Side-chain substitutions in a nanobody against a Bacillota NUDIX hydrolase

The target is a NUDIX hydrolase from Bacillota, or possibly one domain of it: MAIRKDNVKTVADTRFVRVFDLQYEEGAHYYDASRRELENIAAIKSENDFNSMLPDAVSGFLVIETPDSEPRLLLDYEYRYPTGQYMLSIPAGLVDESDKESDQPLFTAMKREIYEETGIMLKVTDDIRMVNPLVFNSPGFTDECTALIAMTAHLDDLSELNQKGAVGSEKFAGFLLATREEVLRLLRDGKDPHGHRYPMVTWCAMMYFVSDLWKA

The starting binder is a nanobody: QVQLQESGGGLVQAGGSLRLSCTTSGFTSGPKSTSWFRQAPGEEREFVGAINSDGSFTDYADSVKGRFTISRDNAKNTFYLQMNSLKTEDTAVYYCAADRHRIVGVRRPTFWDYWGQGTQVTVSS

Backbone model:
């Protein structure tokens, strides 16, 4: 099932991403991109370790409710260096070492990322729940994985929204707060309102929203 | 068939006030988001301020915060930029912009779908 650690070579090693050569039979190689150190890549984990691993990141399905309008899915425009474009995205970020000290590391990470990327501090009365604790983004290429977390924030108005908490290489260009009807059009079009493509995780958030599963 | 038309530009002394108007047409229920940008000669368009249709969000560039106020009259399909305490640095062509979607914190011109033709504001010392 798992590849043995001693059959893996590091091909490229940067501070944030690595490429591994997985020798799955003598003379047979498969290349794997990972955020992880060699000791922690998914390819070498035992069944128990694989079934208990934490994801690299959290991704937020955030619904905004205000007193006098219909619920809206919060989407944001984030620059994605691999595509060279601002893409319609959802709030997301890596799980930090400090988050892992919490007894609920994924919710801790998600609340921190929501505050940093939207300015919203989720209240005790706001809803937060796990949709899926770990999904793989593109397992034919990488072991990158994320939790999917749904939230409903009850705001008096939108004055709190901001992206001042952006750090490092992050670039943001504002929010799109989409009604159910608008999300249905985005899904039908397969593109954002400006005719640009969006990531798979944005598609997942939009499908979740229009399915009404967020109302649980 | 969407159209935006600015009016109210002109010459004004430093320290003075001016009110710009933007009339919109061709939106089914009016635009969900509206904004003002400005452009001085040889420069790119610069964000000035934005407001959503229900007033739930307003945004201002730091350079105009406290001096400029954006407002809407949805019944007249018109939105405004009240400019107070004008400085010579405020001299520019002012453009109104609008979008069919509720966009918040969006300051890049390329993310706004509809534009007026611009109106000149000149602030003399």

The site centers on a target strand running from A173 to L177. Around it lie the strand residues R72, Y77 and Y86, loops carrying L158, L161, P193 and H194, and a helix carrying E182, R185 and L186. The nanobody meets this surface mainly through its third binding loop, CDR3, with further contacts from CDR2. Numbering is sequential along each chain and follows no antibody scheme.

All structures and outcomes here come from computational prediction, and none is measured. Each design makes one substitution in the incumbent, the best design so far, and is compared with it.

We begin with R to Y at position 108 in CDR3, where the arginine lies against target Y86 and hydrogen bonds to it. The design is predicted to bind far worse. It has no reliable placement on the target, so its contacts cannot be read. A plausible explanation is that a rigid ring cannot reproduce the reach and bonding geometry of arginine.

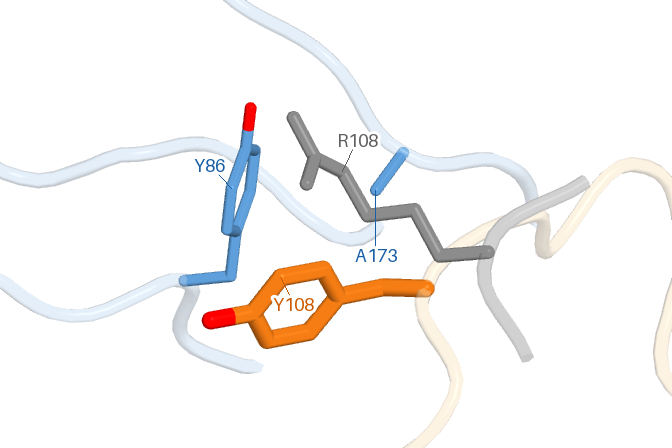
R to Y at binder position 108, with the old side chain in gray, the new one in orange, and target Y86 and A173 in blue. Dashes in these pictures mark polar contacts in a single prediction; the text goes by what most predictions agree on, which may be fewer bonds.

In CDR2, the next design changes S to F at position 56, a small residue resting against target L158. This substitution is predicted to be very harmful, and the binding arrangement becomes uncertain. Although phenylalanine often pairs well with leucine, there may be too little room here for a ring.

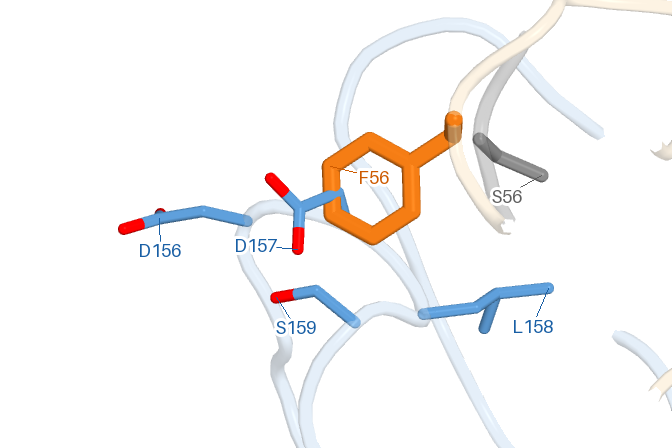
S to F at binder position 56, laid onto the earlier pose, with target D156, D157, L158 and S159.

G to S at position 105 adds a side chain where CDR3 only grazes target A173 and G174. The design underperforms badly in silico and yields no trustworthy complex. Glycine allows close approaches and backbone angles that other residues resist, and the loop may need either property.

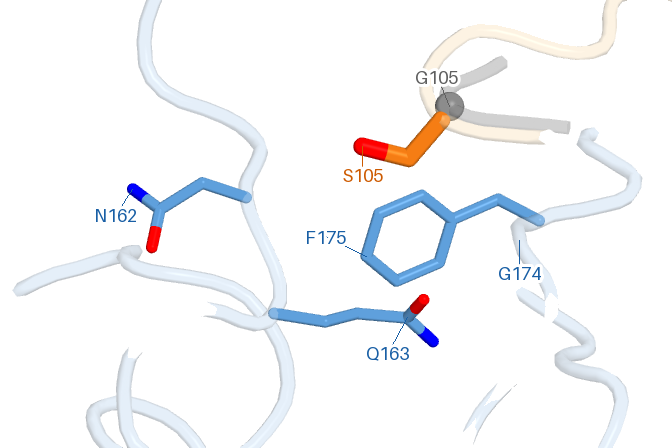
G to S at binder position 105, with target N162, Q163, G174 and F175.

H to L at position 101 replaces a CDR3 histidine that sits against target L176, E182 and P193. The change is predicted to be harmless but brings no gain, so it is not kept. Leucine touches the same residues, while binder K32 comes close to the similarly charged target R72. This patch apparently accepts a nonpolar side chain in place of histidine.

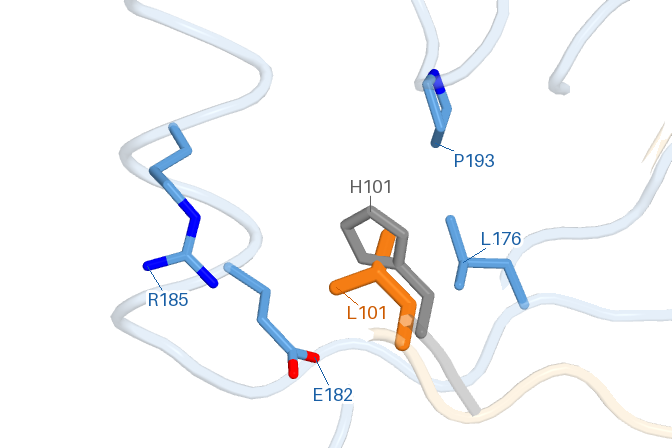
H to L at binder position 101, with target L176, E182, R185 and P193.

Further along the loop, I to Y at position 103 enlarges a residue that only brushes target F175 and L176. The design is predicted to bind about as well as the incumbent, which stays. Tyrosine settles against target L176 and hydrogen bonds to H194. New contacts need not bring a net benefit, and here the cost of fitting the ring or stripping water from its hydroxyl may cancel them.

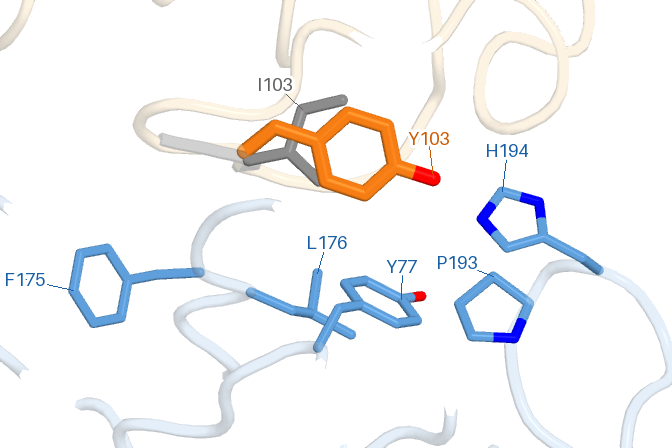
I to Y at binder position 103, with target Y77, F175, L176, P193 and H194.

V to T at position 104 alters a CDR3 valine that nestles among target L161, F175 and L177 and shares a backbone hydrogen bond with F175. The substitution is predicted to destabilize the complex severely, leaving no dependable pose. Threonine has nearly the shape of valine, so the likely problem is polarity: its hydroxyl would enter a greasy patch with little to bond to.

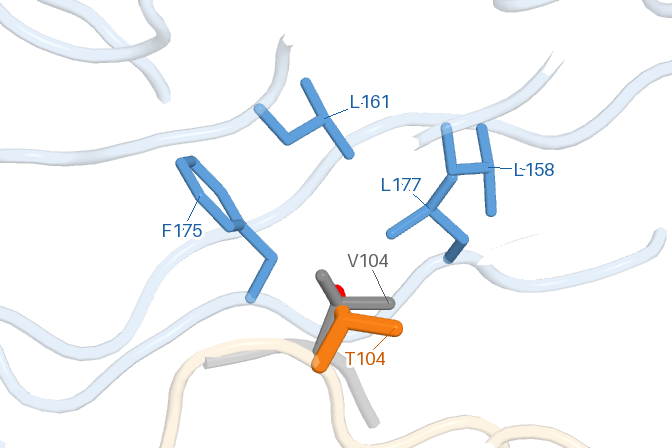
V to T at binder position 104, laid onto the earlier pose, with target L158, L161, F175 and L177.

R to F at position 108 returns to the arginine that leans on target Y86 and hydrogen bonds to it. Predicted binding is far worse, and the nanobody cannot be placed with confidence. Together with the tyrosine result, this suggests that an aromatic ring cannot stand in for arginine's charge, flexibility or hydrogen bonding, though it does not tell us which matters most.

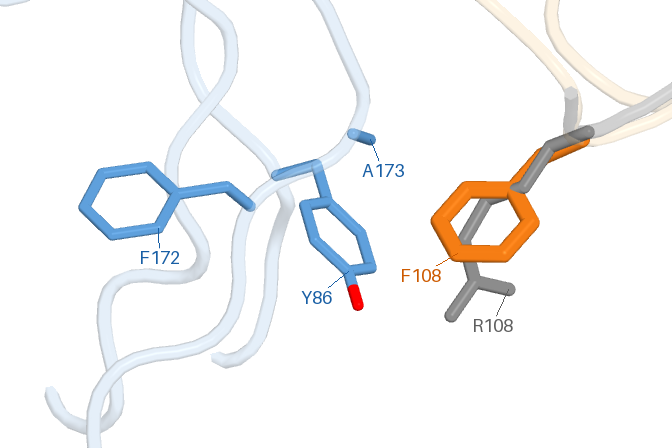
R to F at binder position 108, with target Y86, F172 and A173.

Back in CDR2, F to L at position 57 trims a side chain that lies against target L158. This design falls far short of the incumbent in silico, with no well-defined interface. Both residues are hydrophobic, so the contact probably depends on the size or flat face of the ring.

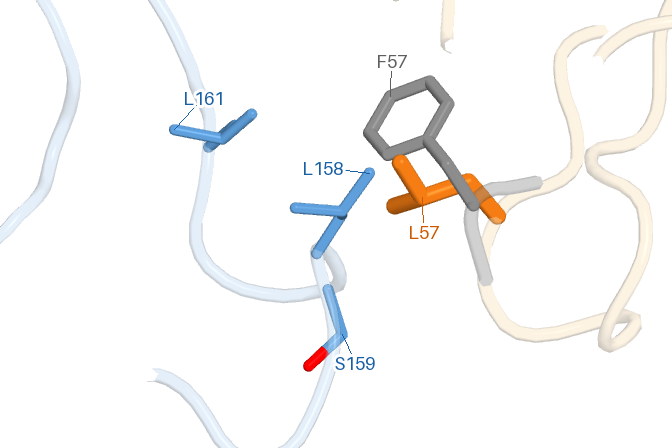
F to L at binder position 57, with target L158, S159 and L161.

I to L at position 103 reshapes the CDR3 isoleucine that skims target F175 and L176. The design is predicted to bind better and becomes the incumbent. Leucine makes fuller contact with target L176, and the neighboring binder R102 now reaches target L158. Tyrosine also reaches L176 without a benefit, so that contact alone is an incomplete explanation. Leucine, which branches farther from the backbone than isoleucine, may fit more easily while avoiding tyrosine's bulk and polarity.

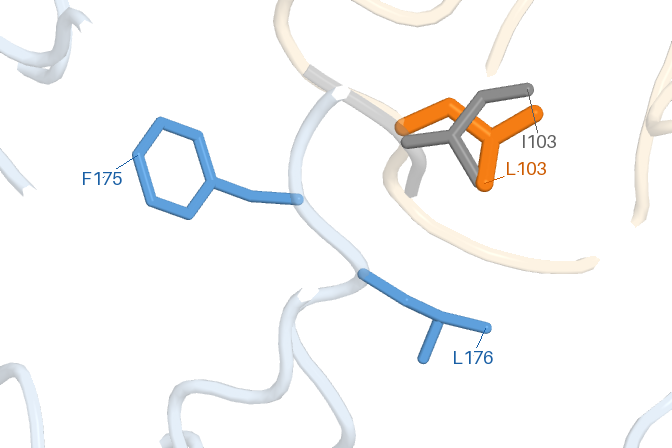
I to L at binder position 103, with target F175 and L176.

With L103 carried forward, the next design makes R to L at position 102. The arginine touches target R72, L158 and L177 and forms a backbone hydrogen bond with L177, with its positive charge close to that of R72. The substitution is predicted to stabilize the complex greatly and is kept. Leucine preserves these contacts and the backbone bond, and binder F111 gains contact with target A173. The likeliest reason for the gain is that charge repulsion disappears while the packing survives.

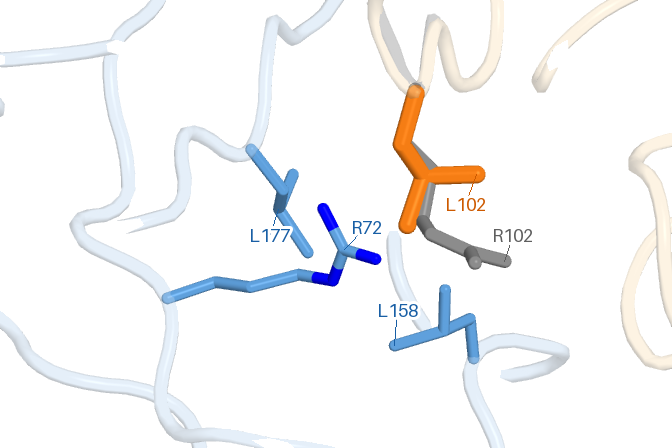
R to L at binder position 102, with target R72, L158 and L177.

The incumbent now carries L102 and L103. F to Y at position 111 adds a hydroxyl to a CDR3 ring that rests on target Y77, Y86 and A173, while the residue also makes a backbone hydrogen bond to target H194. This is predicted to be harmful. Tyrosine retains the bond and the Y77 contact, but trades Y86 and A173 for packing against H194. The hydroxyl may push the ring out of its preferred seat.

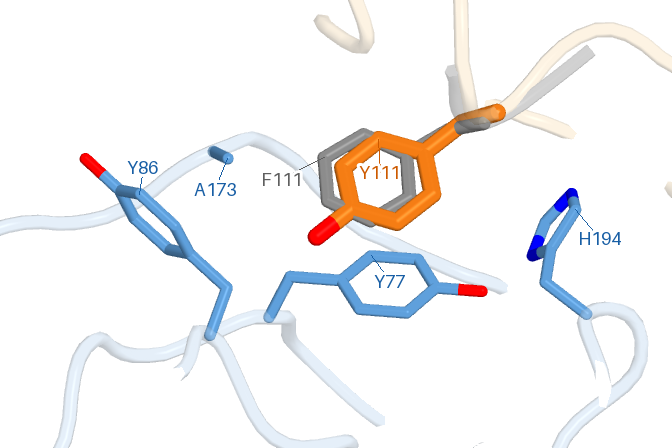
F to Y at binder position 111, with target Y77, Y86, A173 and H194.

F to T at position 111 removes that same ring from among target Y77, Y86 and A173. The design underperforms the incumbent in silico. Threonine still touches Y77 and keeps the backbone bond to target H194, but seems too short to span the patch. Both replacements lose Y86 and A173, which suggests that these contacts are part of phenylalanine's advantage.

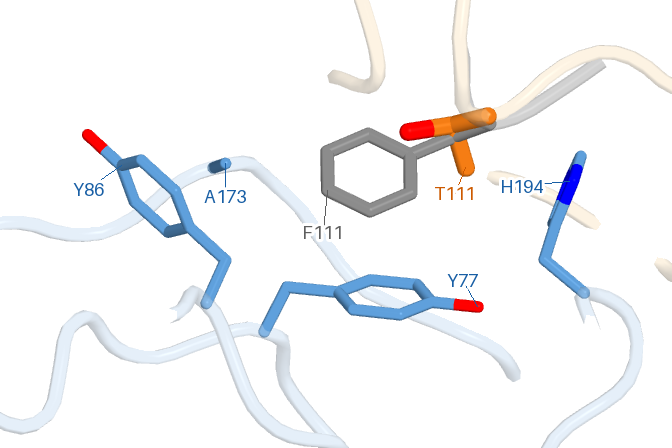
F to T at binder position 111, with target Y77, Y86, A173 and H194.

Near the start of CDR3, D to Y at position 99 replaces an aspartate in faint contact with target H194. The design is predicted to bind worse. Tyrosine only grazes target Y77, L176, D192, P193 and H194. Elsewhere, binder H101 gains a hydrogen bond to target E182 but loses contact with P193, while binder V106 meets target Y77 and binder F111 meets target H196. These mixed shifts do not clearly explain the result.

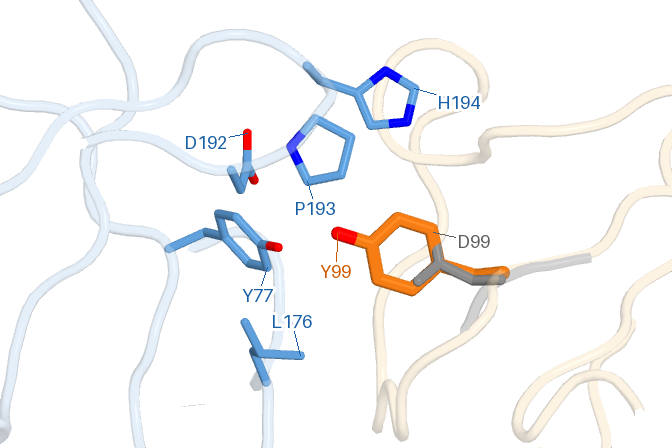
D to Y at binder position 99, with target Y77, L176, D192, P193 and H194.

L to I at position 102 moves the branch point of the side chain lying against target R72, L158 and L177. The effect is predicted to be neutral, and leucine stays. Isoleucine keeps R72, L177 and the backbone bond but gives up L158, which binder V104 now touches. This tolerance fits the idea that removing the positive charge matters more here than the exact hydrophobic shape.

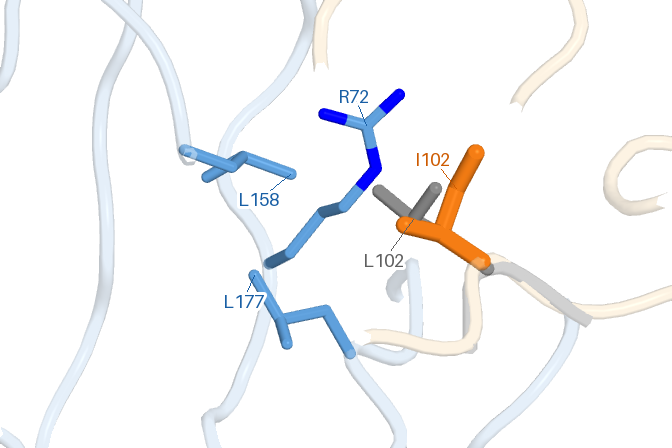
L to I at binder position 102, with target R72, L158 and L177.

H to Y at position 101 puts a larger ring where histidine meets target L176, E182 and P193. The design outperforms the incumbent in silico and replaces it. Tyrosine holds those contacts and extends to L186 in the target helix. Leucine at this position neither reaches L186 nor brings a gain, so the added reach is a reasonable explanation, although leucine was tested with the original residues at 102 and 103.

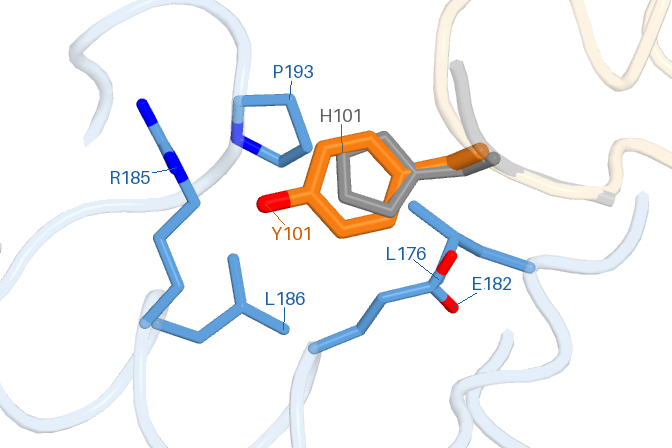
H to Y at binder position 101, with target L176, E182, R185, L186 and P193.

The best design overall combines Y101, L102 and L103. It has a confidently modelled interface and is predicted to bind far better than the start. Its sequence is: QVQLQESGGGLVQAGGSLRLSCTTSGFTSGPKSTSWFRQAPGEEREFVGAINSDGSFTDYADSVKGRFTISRDNAKNTFYLQMNSLKTEDTAVYYCAADRYLLVGVRRPTFWDYWGQGTQVTVSS

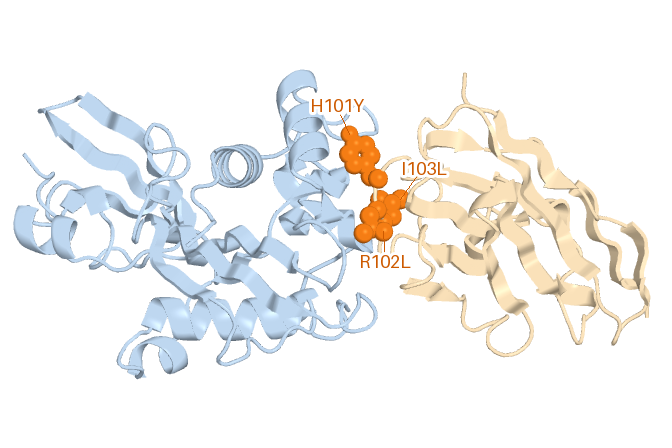
The final complex, with the target in pale blue, the binder in pale orange, and the side chains that differ from the start as orange spheres.

Against this target, the predictions favor a largely hydrophobic CDR3 segment whose backbone bonds to target L177 and F175 through binder positions 102 and 104. Position 101 does best with a tyrosine that reaches the helix, 102 with leucine or isoleucine beside target R72, and 103 with leucine against target L176. They also favor keeping the binder's nonpolar V104, its glycine at 105, R108 against target Y86, and F111 across target Y77, Y86 and A173. In CDR2, the small S56 and aromatic F57 suit the surface at target L158.

The predictions argue against a positive charge at binder position 102, a polar group at 104, added bulk at 56, 99 or 105, and an aromatic ring at 108. They likewise disfavor shrinking the phenylalanine at 57 or 111, or adding a hydroxyl to the ring at 111.